The surface this nanobody covered, on a PRC-barrel domain-containing protein from candidate-phyla bacteria, was a patch of strands and loops where hydrophobic side chains lay among charged ones. All structures and binding effects described here were computed, not measured.

The target sequence: MLKSITEIGNSRVIDFDDSRILGKVTNWIINPEQRKISAFLIKPTGLFKTTLAVSTMDVIEYGPKLIIVKNESALVAPQEVVHLPKLIRQRYKVLGNPVVTQANKKLGTVSELLFETIDSTIQRIYVEPNFLGALKQPDLIISADKIIQITPQKIVVQNDDYAWQPTKTTAIAAH

The starting nanobody: EVQLVESGGGVVQPGGSLRLSCVASRIDFPIFGTAWYRQTPGNQRDWLATIFLLGMLRYADSVKGRFTVSRDNAKNTVYLQMNSLRPEDTALYYCRDLQYDYWGQGTLVTVSS

Backbone model:
């Protein structure tokens, strides 16, 4: 099943064993090399609680505005997971980042990301044009297999004809 | 705003059965992950059972084998089938939506001779 990353933000975190509310999702951590969501960051329920993390491997189910985790023990301090502190410091958020082609053509900014719930792999990004006035163009949908590189500052995609074309006015001129 | 609405409570003899229903107050609010609780006066609510979005089920030990949760997606309704009822099952019964943490007002179940 595909899930939107923006819908997971502020999701309640529920314990599979007894349905207790454990906290809320506050962030997600991307591994750019594997093209996966590696973990969610959780603000636990209660006063004076520090941020915890849950590996996506310990998520049982994704619902609208909730995630079900294996058990309370799946929530751990981020430093207790090998490699996770490094990924957090590298800040691969993707949302809001510029998208450019290999030829440096600017396509817009990432407005949404879809991932596969079974294996947590990034499947698509949605790209909002930077500014087109009142044209109300739809987002570009870019498959993950066209992503060349994810960096903290931008997303690089294959060269292709991604242009939003008004219906046919420019085609007439090209003749 | 959305509220859940429980129904099906009543008075029953020990060993009897009841089926509770849980629906949303708005027909456009789909019920997904749903948990059942019960409460006696002066106590906190006790978790009983949950049906998760994909149909996985969990039960508290106190009701396992006697209570069954089910969902009818066509009617957007979650049920709690209660069998072999005991006097200690007397309580207000609530359903809870896990997605938004909405609760119902409760339906009273009384088990007495």
């Amino acid at each position: 099943m595909l899930k939107s990353i923006t819908e997971i933000g502020n999701s309640r975190v529920i314990d599979f064993d007894d349905s207790r509310i454990l906290g809320k999702v506050t962030n997600w951590i991307i591994n750019p090399e594997q093209r996966k969501i590696s973990a969610f960051l959780i603000k636990p329920t209660g006063l004076f609680k520090t941020t915890l993390a849950v590996s996506t491997m310990d998520v049982i189910e994704y619902g609208p505005k909730l995630i079900i985790v294996k058990n309370e023990s799946a929530l751990v301090a981020p430093q207790e997971v090998v490699h996770l502190p490094k990924l957090i410091r590298q800040r691969y958020k993707v949302l809001g980042n510029p998208v450019v082609t290999q030829a440096n053509k600017k396509l817009g900014t990432v407005s949404e990301l879809l991932f596969e719930t079974i294996d947590s792999t990034i499947q698509r990004i949605y790209v909002e044009p930077n500014f087109l006035g009142a044209l109300k163009q739809p987002d570009l949908i870019i498959s993950a297999d066209k992503i060349i590189q994810i960096t903290p500052q931008k997303i690089v995609v294959q060269n292709d004809d991604y242009a939003w074309q008004p219906t046919k006015t420019t085609a007439i001129a090209a003749h | 705003e959305v509220q859940l609405v429980e129904s099906g409570g009543g008075v029953v003899q020990p060993g009897g059965s009841l089926r509770l229903s849980c629906v949303a107050s708005r027909i456009d609010f789909p019920i997904f992950g749903t948990a059942w609780y019960r409460q006696t006066p002066g106590n906190q609510r006790d978790w009983l059972a949950t049906i998760f979005l994909l149909g996985m089920l969990r039960y508290a030990d106190s009701v396992k084998g006697r209570f069954t949760v089910s969902r009818d997606n066509a009617k957007n309704t979650v049920y709690l089938q209660m069998n072999s009822l005991r006097p200690e099952d007397t309580a207000l019964y609530y359903c809870r939506d896990l997605q938004y943490d909405y609760w119902g007002q409760g339906t009273l179940v009384t088990v007495s001779s």

Residues are numbered sequentially along each chain, not by an antibody scheme. At the start, the binder's CDR2 made most of the contacts, reaching target Phe16, Asp17, Ser19, Ile60, Glu61 and Ile68. CDR3 rested against target Ile21, Pro64 and Leu66, and framework Trp47 lay on target Asp18. Each design was built on the best so far, the current lead, and compared with it.

Predicted affinity after R58E and L98I stood far below that of the starting nanobody. Binder Arg58 had hydrogen-bonded to the backbone of target Phe16 and formed a salt bridge with Asp17, while binder Leu98 had only grazed the surface. The variant could not be placed reliably. A glutamate might have repelled Asp17, though the two replacements were not tested apart.

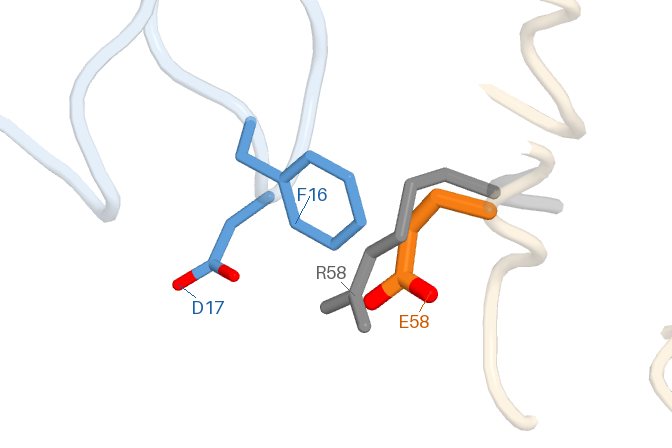
R58E beside target Phe16 and Asp17, with the old side chain gray, the new one orange and target residues blue. Dashes in these pictures mark polar contacts in a single prediction; only those that persist from model to model count as bonds in the text.

The L53P design was set against the starting nanobody, and its predicted binding was superior. In CDR2, Leu53 had offered a backbone hydrogen bond to target Glu61. Proline gave that up and settled against target Gly63, Pro64 and Leu66, suggesting that a compact nonpolar ring suited this turn. This design became the current lead.

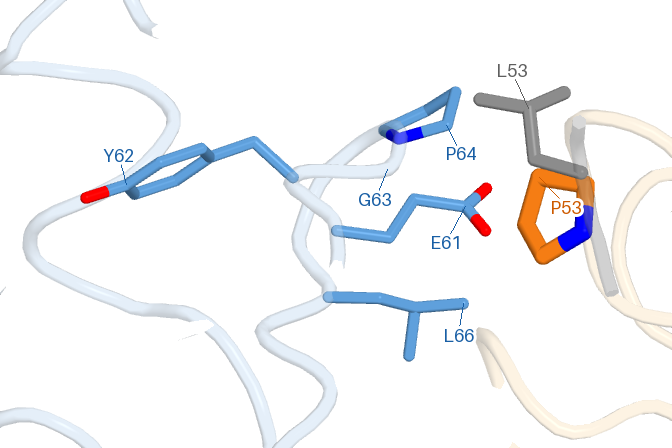
L53P with target Glu61, Gly63, Pro64 and Leu66.

Against the current lead, F52I with D101T likely lost on binding, by a wide computed margin. Binder Phe52 had pressed on target Phe16 and Ile68, and binder Asp101 on target Ile21. No dependable model of the new complex emerged. Isoleucine may have been unable to fill the aromatic ring's place, although D101T could also have contributed.

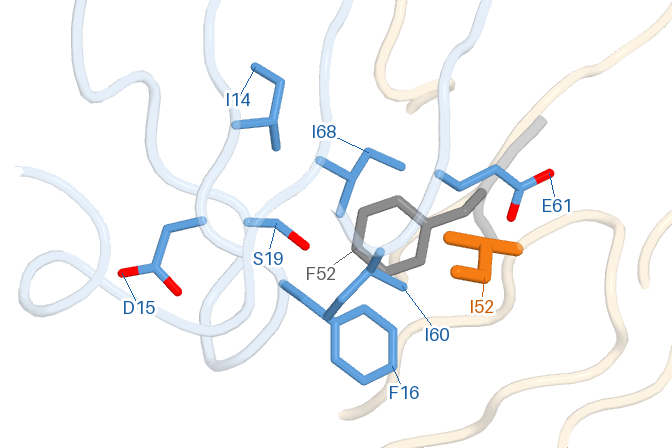
F52I among target Ile14, Phe16, Ile60 and Ile68.

Introducing F32R and D101E gave tighter predicted binding. Arg32 in CDR1 lay against target Pro64, as phenylalanine had, and Glu101 in CDR3 kept the contact with target Ile21. Elsewhere, binder Arg96 lost its packing on Ile21 and binder Gln99 its packing on Pro64. These contacts did not explain the gain, but both replacements were carried forward.

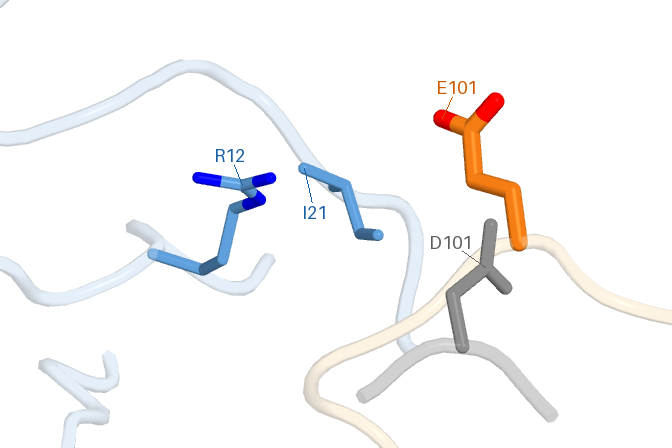
D101E near target Arg12 and Ile21.

Once L54Y and R58N were made, the modelled interaction was strengthened. Binder Leu54 had touched target Met1 and Glu61. Tyrosine kept that packing, lost a backbone hydrogen bond to Glu61, and reached target Lys3 and Pro64, hydrogen-bonding to the lysine. Binder Asn58 still bonded to the backbone of target Phe16, giving up the Asp17 salt bridge but also removing a positive charge near target Lys70.

Further packing appeared between binder Phe29, Trp47 and Met56 and target Lys65, Asp17 and Ile68, respectively. The broader ring, the relief of repulsion or both may have helped, and the pair joined the current lead.

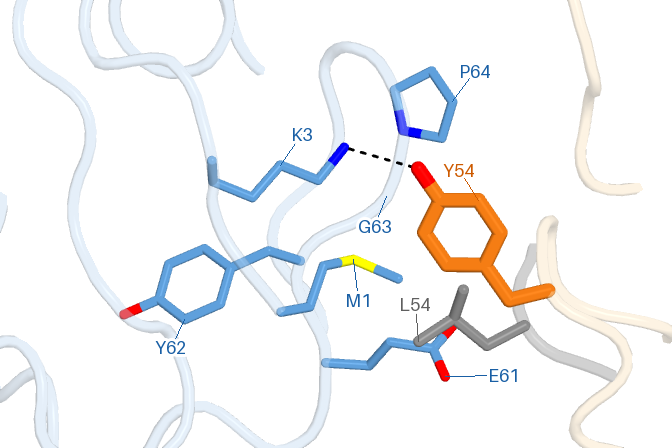
L54Y with target Met1, Lys3, Glu61 and Pro64.

Computed affinity after F52Q and Y100A fell far below that of the current lead, with no trustworthy placement of the binder. Tyr100 in CDR3 had merely brushed target Ile21, so the likelier cause was putting polar glutamine where binder Phe52 had met the hydrophobic target pair Phe16 and Ile68.

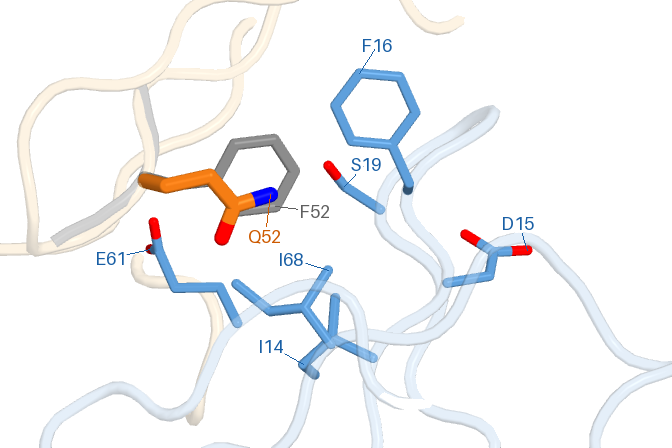
F52Q laid onto the earlier design's pose, near target Phe16 and Ile68.

When the design carrying L57G and R96K was compared with the current lead, its predicted binding was much inferior, and its position on the target was uncertain. Binder Leu57 had hardly reached target Phe16, whereas binder Arg96 had hydrogen-bonded to the backbone of target Ser19. Glycine may have loosened CDR2, or lysine may have failed to reproduce arginine's bonding geometry.

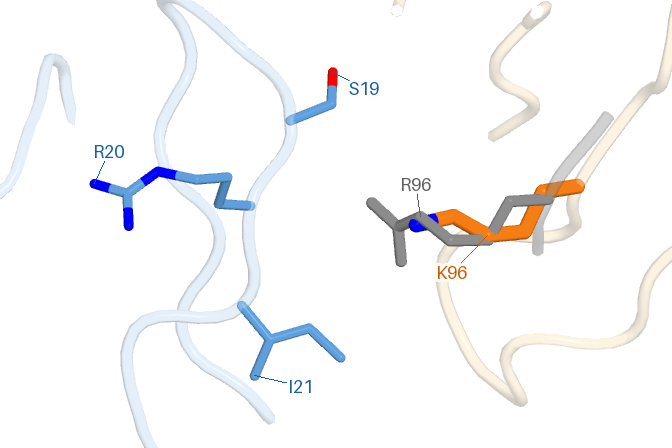
R96K beside target Ser19, Arg20 and Ile21.

F52G with L98R was predicted to lose heavily to the current lead. Glycine removed the binder's ring from target Phe16 and Ile68, and arginine brought a charge to where binder Leu98 now nestled against target Ile14 and Leu66. Either could have spoiled hydrophobic packing, but there was no reliable structure to check.

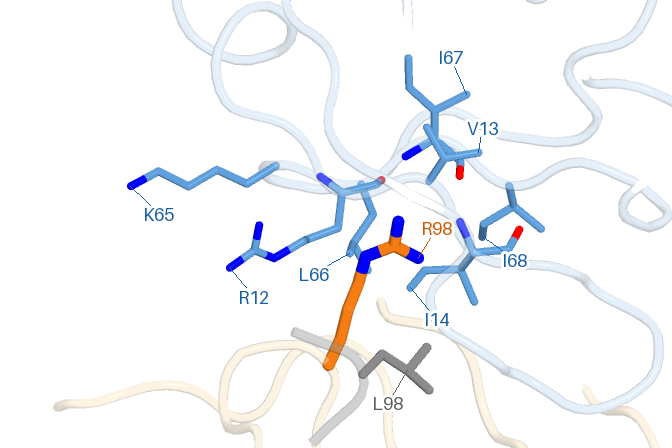
L98R laid onto the earlier design's pose, near target Arg12, Ile14 and Leu66.

With L98H and Y100F introduced, modelled binding was far looser. Binder His98 still met target Ile14 and Leu66 and even added a hydrogen bond to Ser19, while position 100 remained peripheral. However, binder Arg96 lost its own bond to Ser19, and binder Phe29 and Gln99 lost packing on target Lys65 and Leu66. A polar ring at position 98 may have unsettled its neighbours.

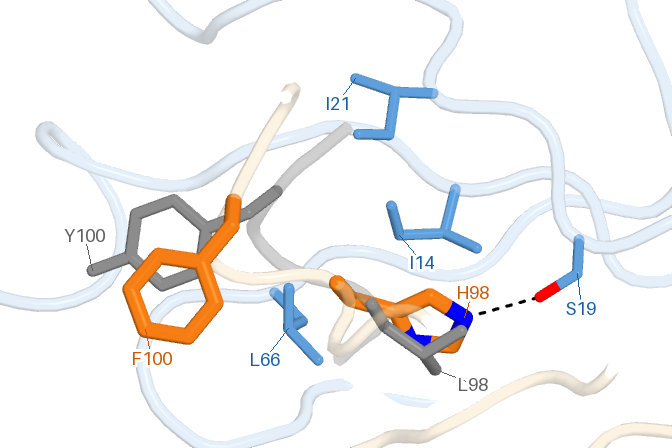
L98H and Y100F with target Ile14, Ser19, Ile21 and Leu66.

After M56R and Q99N, the predicted interaction was preserved at about the level of the current lead. Binder Met56 had contacted target Phe16, Ile60, Glu61 and Ile68. Arginine kept Phe16 and formed a salt bridge with Glu61, but left both isoleucines. Binder Asn99 stayed on target Leu66 and exchanged a hydrogen bond to the Lys65 backbone for bonds to Arg12 and the Pro64 backbone. Gains and losses seemingly cancelled, and neither replacement was kept.

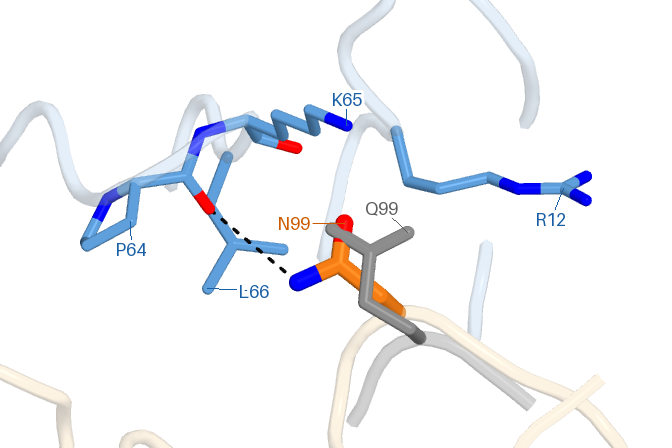
Q99N with target Arg12, Pro64, Lys65 and Leu66.

Expected affinity after Y54E and L98V stood below that of the current lead. Binder Glu54 lost the tyrosine's contacts with target Met1, Lys3 and Pro64, and put a negative charge beside target Glu61. The shorter Val98 only skimmed target Ile14 and Leu66. Thinner packing and charge repulsion were both plausible causes.

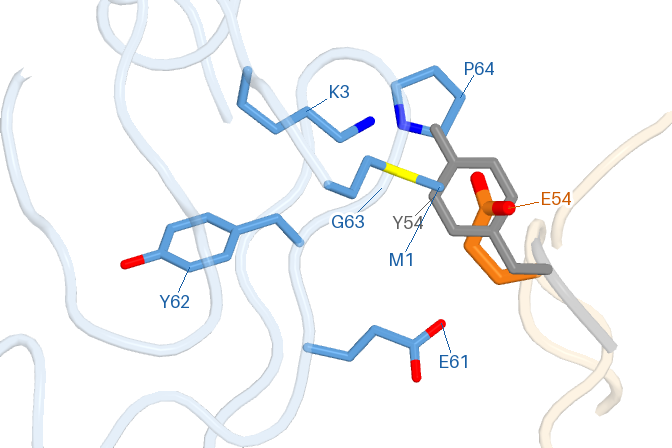
Y54E near target Met1, Lys3, Glu61 and Pro64.

Set against the current lead, the A35V and Y54F design was far inferior in predicted binding. Val35 in CDR1 pressed on target Ser19, which alanine had scarcely reached. Binder Phe54, lacking the hydroxyl, lay on target Glu61 and Gly63 but lost Met1, Lys3 and Pro64, and binder Met56 slipped off Glu61 and Ile68. The cost could have come from the missing hydroxyl, from crowding at Ser19, or from both.

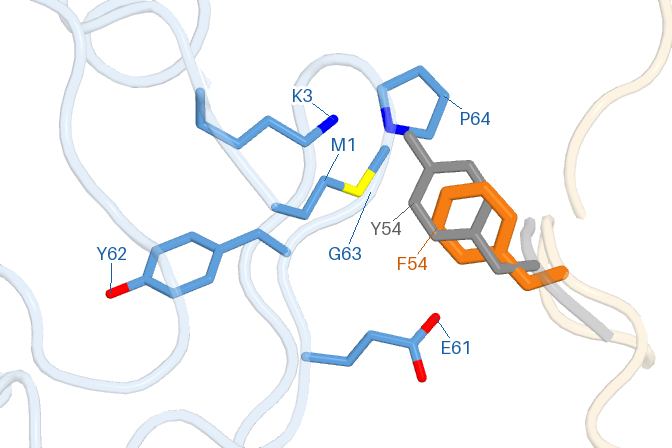
Y54F with target Met1, Lys3, Glu61 and Gly63.

Against the current lead, Q99R alone was predicted to lose on binding. In CDR3, arginine kept the packing on target Leu66 but lost glutamine's hydrogen bond to the Lys65 backbone. Binder Phe29 and Met56 also came away from target Lys65 and Ile68. A positive charge was perhaps unwelcome near target Arg12 and Lys65.

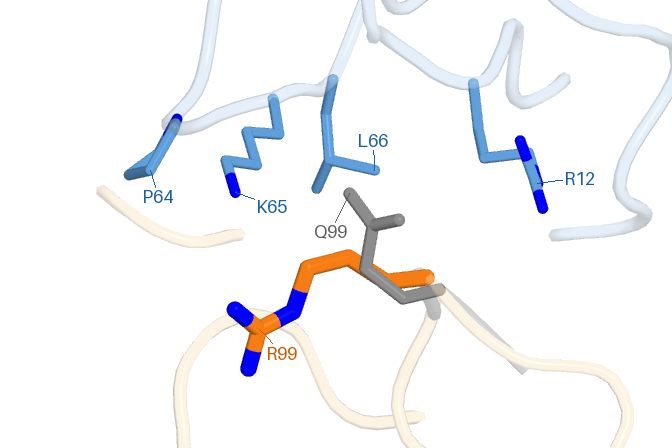
Q99R beside target Arg12, Lys65 and Leu66.

Introducing Y100E left predicted binding about steady. Binder Tyr100 had only a glancing contact with target Ile21, and glutamate had an equally faint one with target Arg12. The position apparently contributed little to the interface, and the current lead kept its tyrosine.

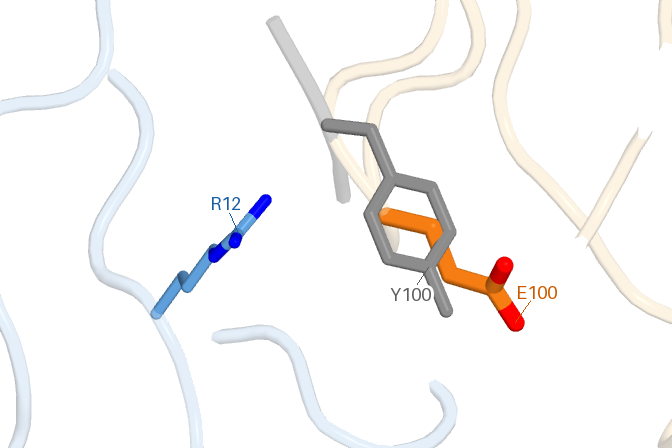
Y100E near target Arg12, with the old binder laid onto the new pose.

Once I31F and Q99Y were made, the computed interaction was strengthened, and both replacements were kept. Position 31 in CDR1 only brushed target Pro64, before and after. Binder Tyr99 gave up the hydrogen bond to the target's Lys65 backbone but spread across Arg12, Lys65 and Leu66. It also hydrogen-bonded to the backbone of target Asn10 and, through its own backbone, to Arg12. Binder Phe29 lost its contact with Lys65. The new contacts pointed to the tyrosine, although no design separated it from I31F.

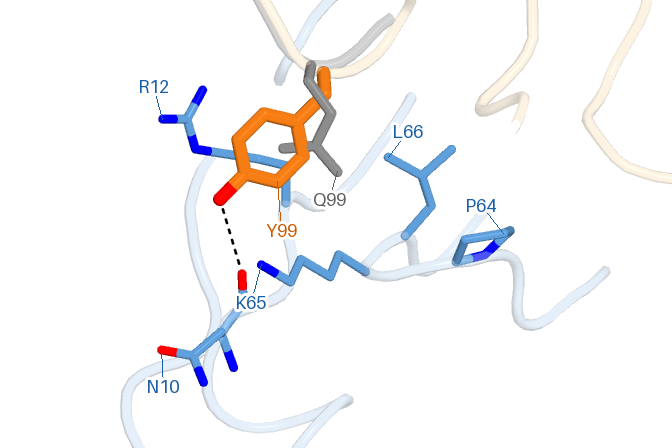
Q99Y with target Asn10, Arg12, Lys65 and Leu66.

That design was the best overall, with far stronger predicted binding than the starting nanobody. It carried I31F, F32R, L53P, L54Y, R58N, Q99Y and D101E.

Its sequence: EVQLVESGGGVVQPGGSLRLSCVASRIDFPFRGTAWYRQTPGNQRDWLATIFPYGMLNYADSVKGRFTVSRDNAKNTVYLQMNSLRPEDTALYYCRDLYYEYWGQGTLVTVSS

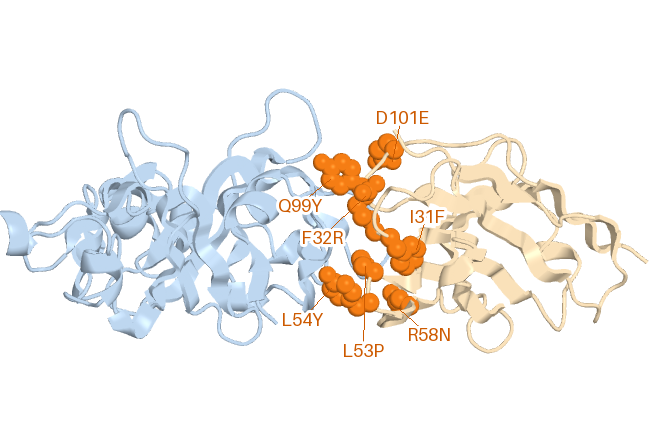
The whole final complex, with the target pale blue, the binder pale orange and side chains that differ from the start as orange spheres.

For this target, the predictions favored a hydrophobic centre, with binder Phe52 and Met56 over target Phe16 and Ile68, and binder Pro53 and Leu98 against target Leu66. Proline at 53 was the only gain shown by a single replacement. Every design that replaced Phe52 or Leu98 fared worse, though each also carried another change.

Around that centre, they favored side chains able both to pack and to hydrogen-bond. Binder Tyr54 covered target Met1, Glu61 and Pro64, although its bond to Lys3 was absent from the final model, and binder Tyr99 lay along target Arg12 and Lys65. Binder Thr50 and Arg96 bonded to target Ser19, and neutral Asn58 to the Phe16 backbone, with no salt bridge to Asp17 required. Binder position 100 tolerated a very different side chain.

The predictions disfavored designs that shrank the central hydrophobic residues or put polar groups at binder positions 52 and 98. They also argued against adding like charges, whether an acid at binder position 54 or 58, near target Glu61 or Asp17, or an arginine at 99, near target Arg12 and Lys65.